The target is a heavy-metal-associated domain-containing protein from Saliphagus, possibly a single domain of it, with the sequence MNEYTVRVDGMECQGCERVIRSRLTDLPGVTDVVPDADTGEVRVYGDPTRDRIRETIVDAGYDPST

The starting design is a nanobody of 122 residues: EVQLQASGGGFVQPGGSLRLSCAASGATPKYGHMGWFRQAPGKEREFVSAITLTSIRRHYYADSVKGRFTISRDNSKNTVYLQMNSLRAEDTATYYCAWYFGGYDSPEYAYWGQGTQVTVSS

Folding the sequences together gives this model.
């Protein structure tokens, strides 16, 4: 069980937080997702790969800057 | 507040071509997808094509339009075009432009433009 922190450019409101939470929660191995539009960071818990997290963010229309 | 203006629809015979434009004003979209959906009378709105606005530019097409439609974005990144070639009667619909987030074919958070009518008939 791991914790990943990813900075997400474009996640600026609650609507965007909900999109990010929904998309990342659907990934296999993810146990929790905590997006924060105020900081632009998303914490992801579980056993996804970092590449899958980043690809999911890009597919939803955001830019993972880390 | 962003406003999307779709234009370029019209009446055309089968086999003809049209070019749709979607111009954004009020803000410059930098993230998400811009794309086209269409709805014919009595049918559900369906995905046509989209382009991702981030630095990684991805292009998507519904199977029904692959090889006939081409989506593009100009250097200003404020306008998206849909080149529609080899038009068929089943392409007749109102075409809606959107700026949105979520799946490329399944908007979860979206701004919609007004529709532009495309009618393909002999």
């Amino acid at each position: 069980m791991n914790e990943y922190t990813v900075r997400v450019d474009g996640m600026e409101c609650q609507g965007c937080e909900r999109v990010i939470r929904s998309r990342l929660t659907d990934l296999p191995g993810v146990t929790d997702v905590v997006p924060d539009a105020d900081t632009g960071e998303v914490r992801v818990y579980g056993d996804p790969t970092r590449d899958r997290i980043r690809e999911t963010i890009v597919d939803a229309g955001y830019d993972p800057s880390t | 507040e962003v406003q999307l203006q779709a234009s370029g629809g019209g009446f055309v015979q089968p086999g003809g071509s049209l070019r749709l434009s979607c111009a954004a004003s009020g803000a410059t979209p930098k993230y998400g997808h811009m794309g086209w959906f269409r709805q014919a009378p009595g049918k559900e709105r369906e995905f046509v094509s989209a382009i991702t606005l981030t630095s990684i530019r991805r292009h998507y097409y519904a199977d029904s339009v692959k090889g006939r439609f081409t989506i593009s974005r100009d250097n200003s990144k404020n306008t998206v075009y849909l080149q529609m070639n080899s038009l068929r009667a089943e392409d007749t619909a109102t075409y809606y432009c959107a700026w949105y987030f979520g799946g490329y074919d399944s908007p979860e958070y979206a701004y919609w433009g007004q529709g532009t009518q495309v009618t393909v008939s002999s």

Residues are numbered sequentially along each chain, without an antibody numbering scheme. Every structure here is predicted, and every verdict on binding is computed from those structures rather than measured.

The nanobody meets the target with all three CDR loops. In CDR1, Tyr31 lies against the target's Asp9, Gly10 and Asp63, Gly32 makes a backbone-to-backbone hydrogen bond with target Gly61, and His33 bonds to the backbone of target Asp59. In CDR2, Thr54 rests on the target's Tyr62 and Asp63, while Arg58 forms salt bridges with its Glu55 and Asp59. In CDR3, Phe101 packs against target Val19 and Tyr62, Gly102 pairs backbones with target Ala60, Glu108 forms a salt bridge with target Arg23, and Tyr109 touches target Cys13. This design is the first running best.

It would seem that His33→Gly leaves predicted affinity for the target lower. Glycine has no side chain to replace the imidazole that bonds to the backbone of target Asp59, and the variant cannot be placed on the target with confidence. The lost bond is a likely cause, and His33 stays.

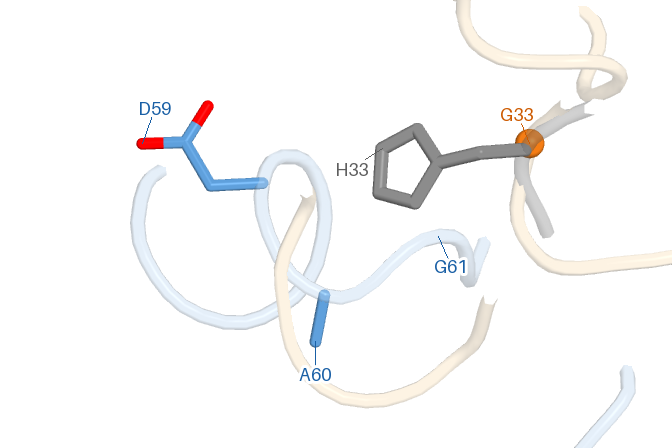
His33→Gly beside target Asp59, Ala60 and Gly61, with the old side chain in gray, the new one in orange and target residues in blue. These views use one predicted model apiece and draw its polar contacts as dashes; the text goes by what most predictions agree on, which may be fewer bonds.

According to the prediction, the Gly32→His variant binds the target worse than the running best. Gly32 brings the binder's main chain within bonding distance of target Gly61, whereas histidine yields no dependable pose. A side chain may obstruct so close an approach, and the glycine is kept.

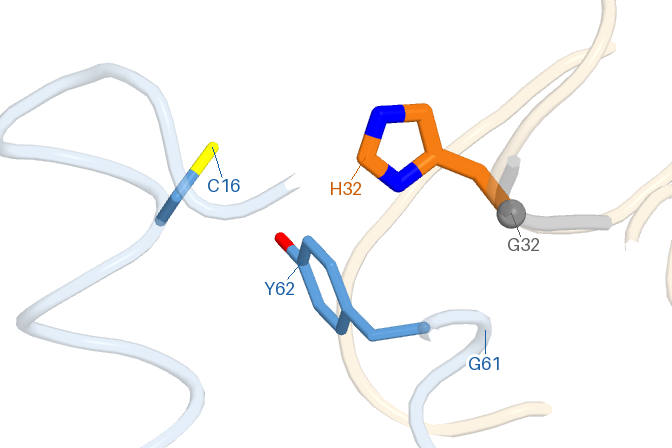
Gly32→His with target Cys16, Gly61 and Tyr62.

Given Gly32→Phe, the model would expect binding that is greatly diminished. The backbone bond to target Gly61 again gives way to an uncertain complex. A hydrophobic ring appears no more welcome here than a polar one, and the mutation is dropped.

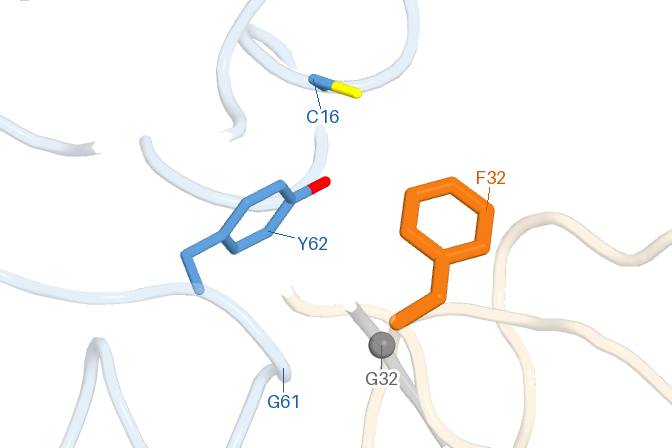
Gly32→Phe laid onto the earlier design's pose, with target Cys16, Gly61 and Tyr62.

For the Tyr31→Phe variant, we'd expect binding to be on par with the running best's. Phenylalanine covers the same target residues, Asp9, Gly10 and Asp63, which suggests that the ring does the packing and the hydroxyl adds little. With nothing gained, Tyr31 remains.

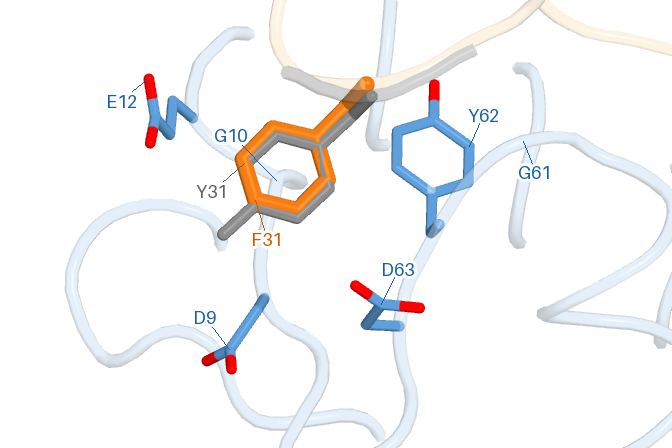
Tyr31→Phe with target Asp9, Gly10, Glu12 and Asp63.

Gly32→Thr seems to diminish predicted affinity sharply. Threonine is much smaller than either ring tried here, yet it too leaves no reliable pose in place of the bond to target Gly61. The position may have no room for a side chain, or may need a backbone conformation that only glycine adopts easily. Gly32 stays.

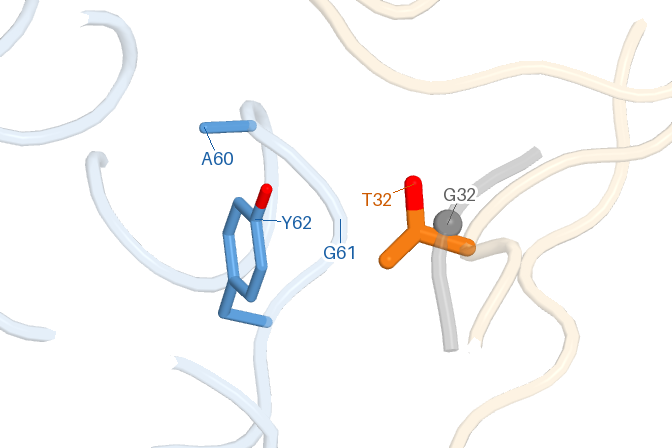
Gly32→Thr with target Ala60, Gly61 and Tyr62.

Our model suggests that His33→Thr hinders recognition of the target. Threonine can make hydrogen bonds, but it is shorter than histidine and may not reach the backbone of target Asp59. Its placement is unresolved, and the histidine is retained.

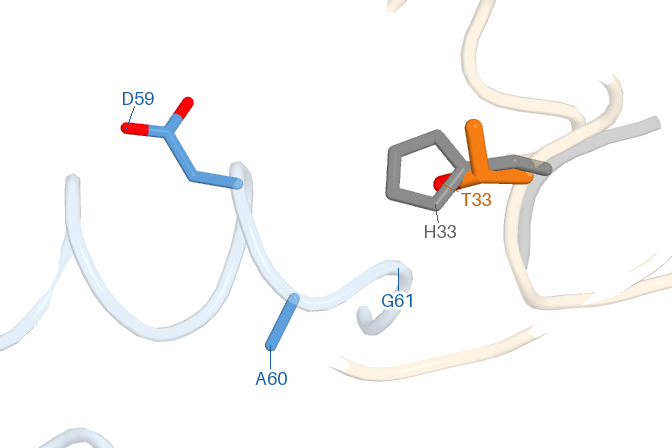
His33→Thr with target Asp59, Ala60 and Gly61.

It would seem that Pro29→Phe and Asp105→Gly together leave predicted affinity about where it was. These positions, in CDR1 and CDR3 respectively, make no lasting contact with the target before or after, which probably explains why such marked changes in chemistry matter so little. Neither is adopted.

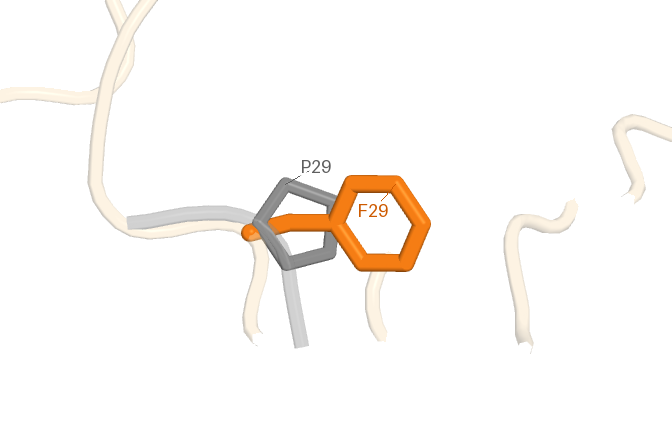
Pro29→Phe, with no target residue near enough to be drawn.

According to the prediction, the Phe101→Trp variant binds the target far better than the running best. The indole keeps phenylalanine's contacts with target Val19 and Tyr62 and extends to Cys13, Cys16 and Gly61. Elsewhere, the binder's Glu108 gains a hydrogen bond to target Ser22. The larger ring plausibly fills this mostly nonpolar patch more completely, and the design becomes the running best.

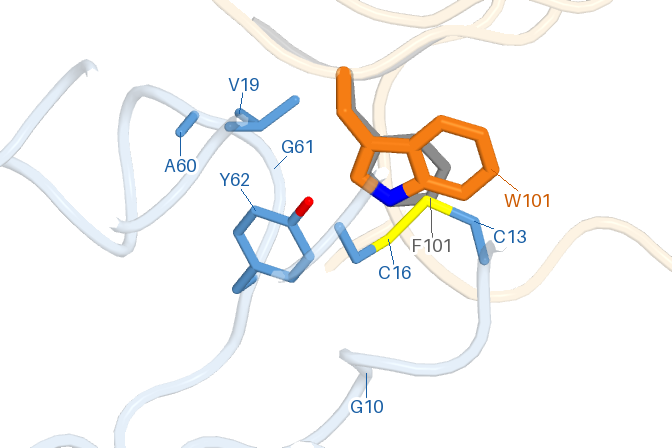
Phe101→Trp with target Cys13, Cys16, Val19, Gly61 and Tyr62.

Given Glu108→Leu, the model would expect binding that is essentially unaltered. The salt bridge to target Arg23 and the hydrogen bond to Ser22 disappear, but leucine packs on target Val19 and Arg23, and the backbone of the binder's Gly102 picks up a bond to Arg23. The gains appear to offset the losses, so a negative charge is not indispensable here. Glu108 is left in place.

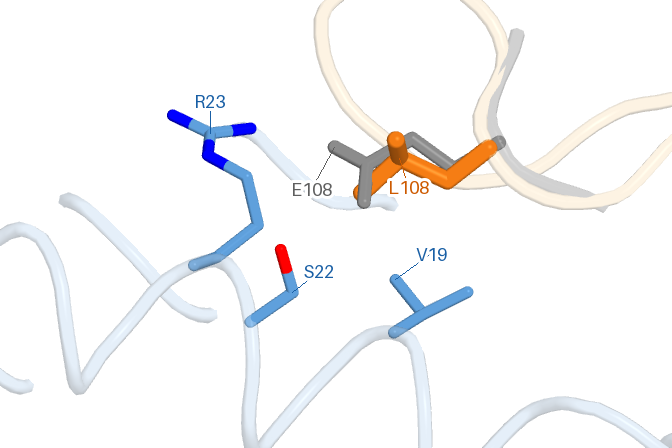
Glu108→Leu with target Val19, Ser22 and Arg23.

For the variant with Thr52→Leu and Trp101→Tyr, we'd expect binding to be stronger than the running best's. In CDR2, Leu52 grazes target Val58 and Gly61, where threonine had no steady contact. Tyr101 keeps the indole's contacts with target Cys13, Cys16, Val19 and Tyr62, giving up only Gly61. The binder's Tyr31 gains target Glu12, while its Thr54 leaves Gly61 and its Ser55 loses hydrogen bonds to Asp63. These exchanges do not clearly explain the gain, and neither mutation can be credited alone. Both pass into the new running best.

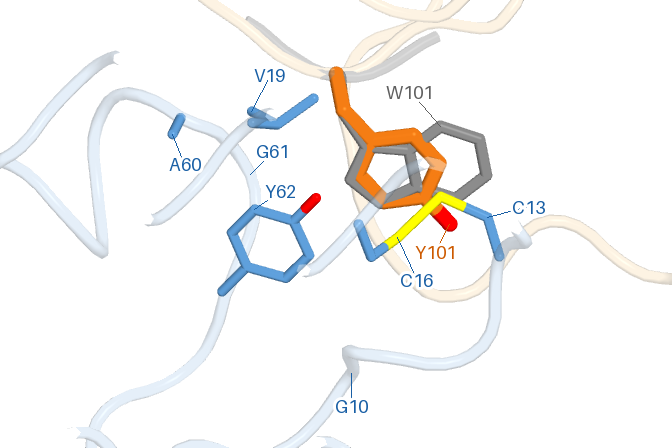
Trp101→Tyr with target Cys13, Cys16, Val19, Gly61 and Tyr62.

Thr54→Ser with Tyr101→Pro seems to diminish predicted affinity severely. Thr54 had rested on target Tyr62 and Asp63, and Tyr101 on the patch around Val19; the variant has no trustworthy pose. Proline removes the aromatic ring and constrains the CDR3 backbone, making it the likelier cause, though the serine may contribute. Both are discarded.

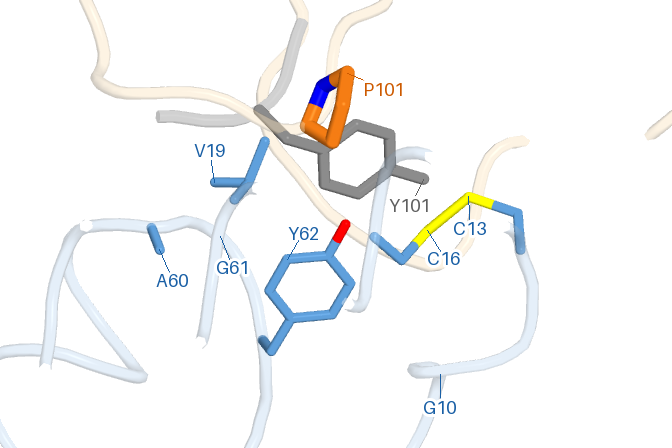
Tyr101→Pro with target Cys13, Cys16, Val19 and Tyr62.

Our model suggests that Ser55→Ala with Arg58→Lys has little effect on recognition of the target. Alanine loses serine's faint contact with target Asp63, lysine keeps the salt bridge to target Asp59 but not to Glu55, and the binder's Thr54 slips off target Tyr62. These CDR2 contacts appear to carry little weight, and the running best stands.

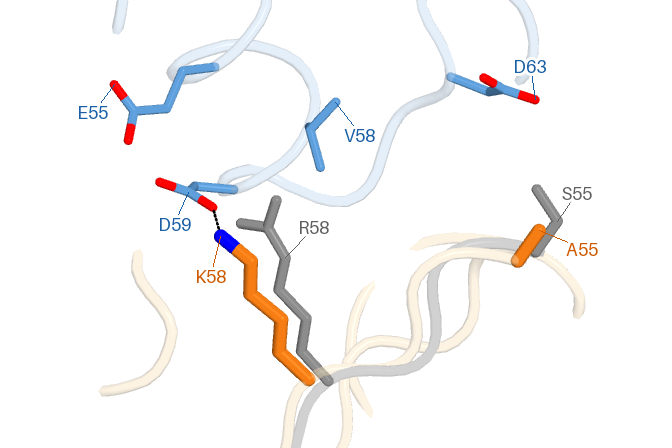
Arg58→Lys and Ser55→Ala with target Glu55, Val58, Asp59 and Asp63.

It would seem that Arg58→Leu and Glu108→Asp together leave predicted affinity higher. Leu58 gives up both salt bridges, to target Glu55 and Asp59, and finds no steady partner, while the binder's Thr54 again loses target Tyr62. The shorter Asp108 keeps the salt bridge to target Arg23 and packs on Val19 instead of Arg23, without the bond to Ser22. The binder's Ser106 now bonds to Arg23 through both backbone and side chain. A better arrangement around that arginine could account for the gain, but the two mutations are not separated. Together they form the new running best.

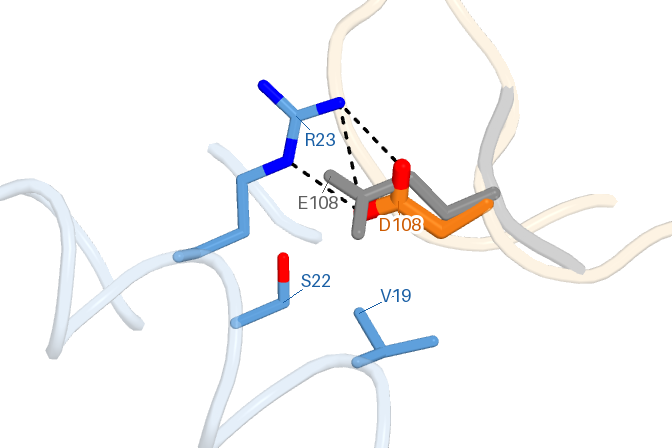
Glu108→Asp with target Val19, Ser22 and Arg23.

According to the prediction, the Gly102→Leu variant binds the target far worse than the running best. Gly102 pairs its backbone with that of target Ala60, and with leucine no convincing complex emerges. As at position 32, a side chain probably disturbs a close meeting of main chains. The glycine stays.

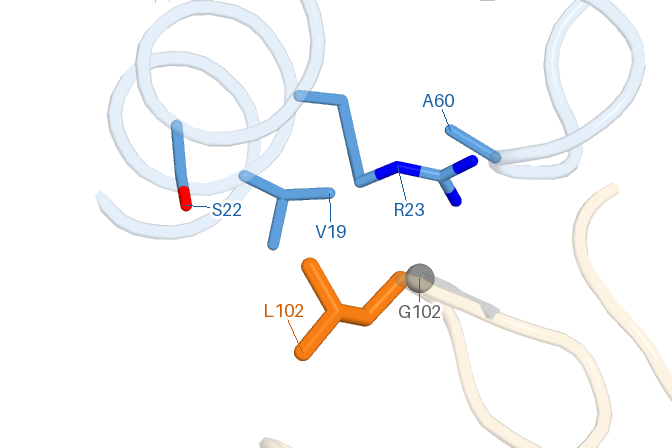
Gly102→Leu with target Val19, Ser22, Arg23 and Ala60.

Given Leu52→Tyr, the model would expect binding that is diminished. Leucine only brushes target Val58, Asp59 and Gly61, whereas tyrosine packs on Val58 and Asp59 and bonds to the Asp59 backbone. The contacts look richer, so they do not explain the result. Leu52 is kept.

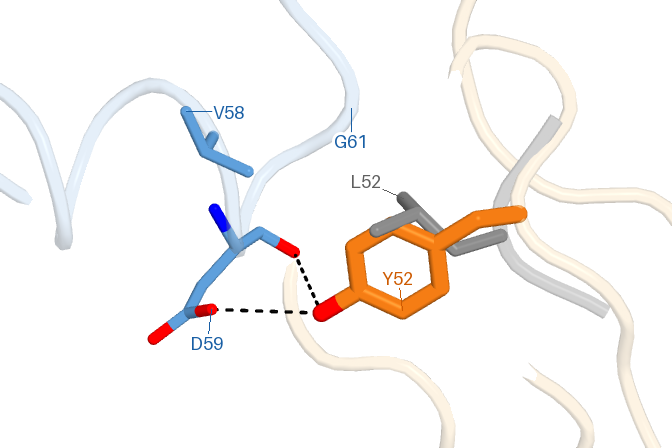
Leu52→Tyr with target Val58, Asp59 and Gly61.

For the variant with His33→Asn and Tyr109→His, we'd expect binding to be much weaker than the running best's. His33 had bonded to the backbone of target Asp59 and Tyr109 had covered target Cys13 and Gly15, but the new complex is too uncertain to assign contacts. Earlier replacements of His33 cast suspicion on the asparagine, although the smaller, more polar ring at 109 may also cost something. Neither is retained.

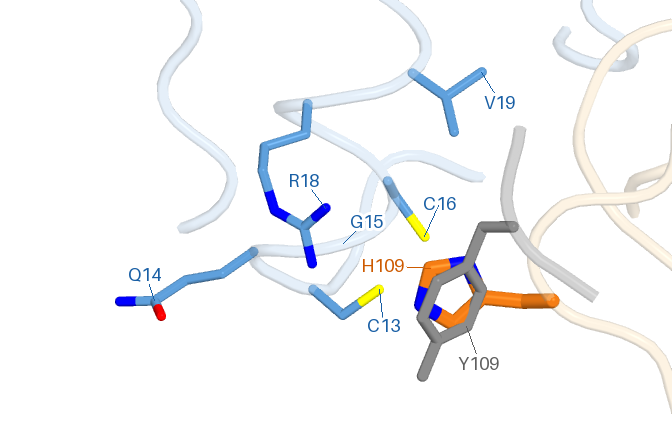
Tyr109→His with target Cys13, Gln14, Gly15 and Val19.

Tyr31→Asn with Tyr101→Asn seems to diminish predicted affinity greatly. Small amides replace two rings, one lying on target Asp9, Gly10 and Glu12, the other on Cys13, Cys16, Val19 and Tyr62. The binder no longer settles into a clear pose, presumably for want of packing surface, and both tyrosines stay.

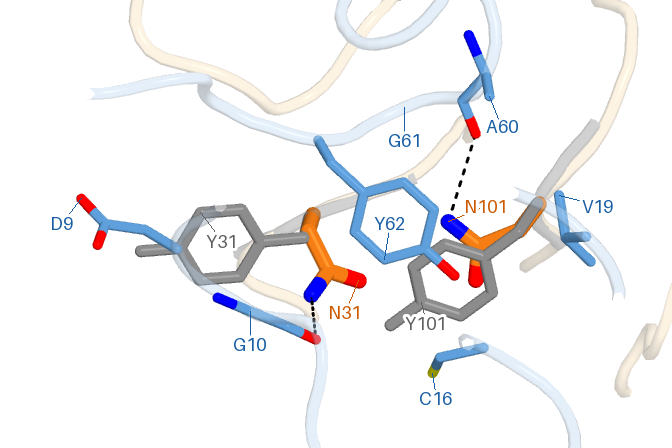
Tyr101→Asn and Tyr31→Asn with target Asp9, Gly10, Cys16, Val19 and Tyr62.

Our model suggests that Tyr31→Gln with Tyr101→Leu strongly hinders recognition of the target. The same two sets of ring contacts give way to an undetermined pose, even though position 101 stays hydrophobic. Flat aromatic surface seems to matter at one or both sites, but the paired change cannot say which. The running best is unchanged.

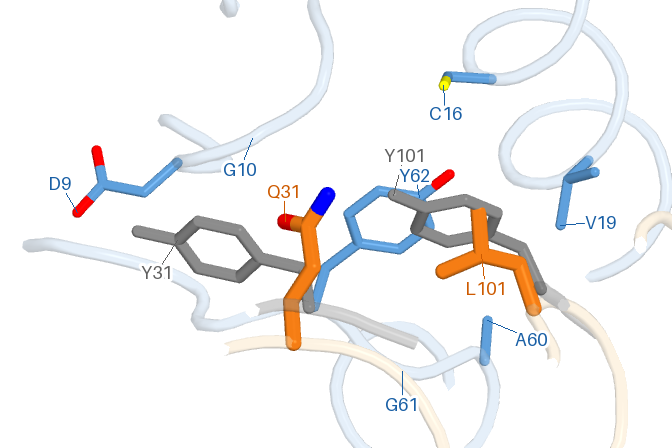
Tyr31→Gln and Tyr101→Leu with target Asp9, Gly10, Cys16, Val19 and Tyr62.

It would seem that Leu52→Ser and Tyr109→Ser together leave predicted affinity far lower. Ser52 loses leucine's light contact with target Val58, Asp59 and Gly61, and Ser109 merely skims target Cys13 and Val19 where tyrosine had packed on Cys13 and Gly15. Lost packing is the probable cause, with each mutation's share unknown. Neither is carried forward.

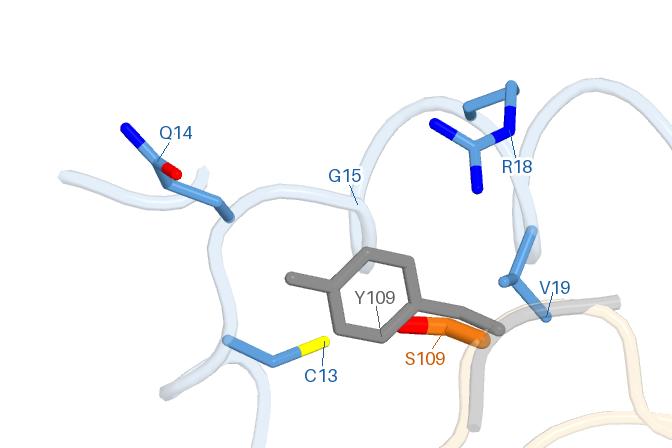
Tyr109→Ser with target Cys13, Gln14, Gly15 and Val19.

The best design overall differs from the start by Thr52→Leu, Arg58→Leu, Phe101→Tyr (by way of tryptophan) and Glu108→Asp. It has a confidently modelled interface and is predicted to bind far better than the starting design. Its sequence is EVQLQASGGGFVQPGGSLRLSCAASGATPKYGHMGWFRQAPGKEREFVSAILLTSIRLHYYADSVKGRFTISRDNSKNTVYLQMNSLRAEDTATYYCAWYYGGYDSPDYAYWGQGTQVTVSS

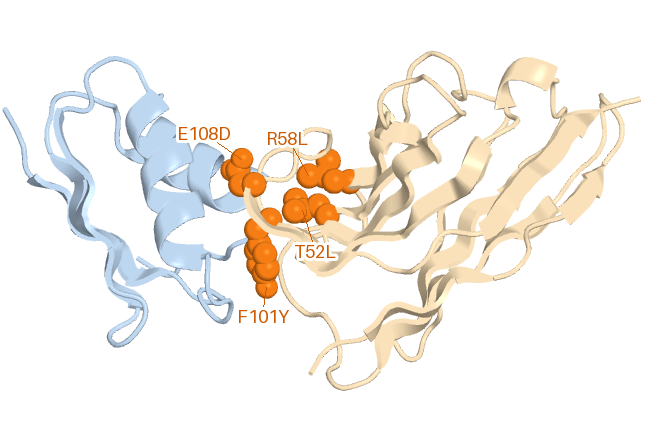
The final complex, with the target in pale blue, the binder in pale orange and the side chains that differ from the start as orange spheres.

For this target, the predictions favor an interface carried by CDR1 and CDR3. Binder position 101 calls for a large aromatic side chain, tryptophan or tyrosine, on the target's Cys13, Cys16, Val19 and Tyr62. Two more rings support it: tyrosine or phenylalanine at 31 over target Asp9 and Gly10, and tyrosine at 109 over target Cys13 and Gly15, although the evidence against replacing these with smaller residues comes only from paired mutations. The target's backbone from Asp59 to Gly61 is best met by histidine at 33 and glycines at 32 and 102. Target Arg23 is well served by Asp108 and Ser106, though leucine at 108 is tolerated. In CDR2, leucine is preferred to tyrosine at 52, and the salt bridges from 58 appear dispensable. The changes to avoid are adding side chains at the two glycines, replacing His33, and trading the interface rings for small or nonaromatic residues.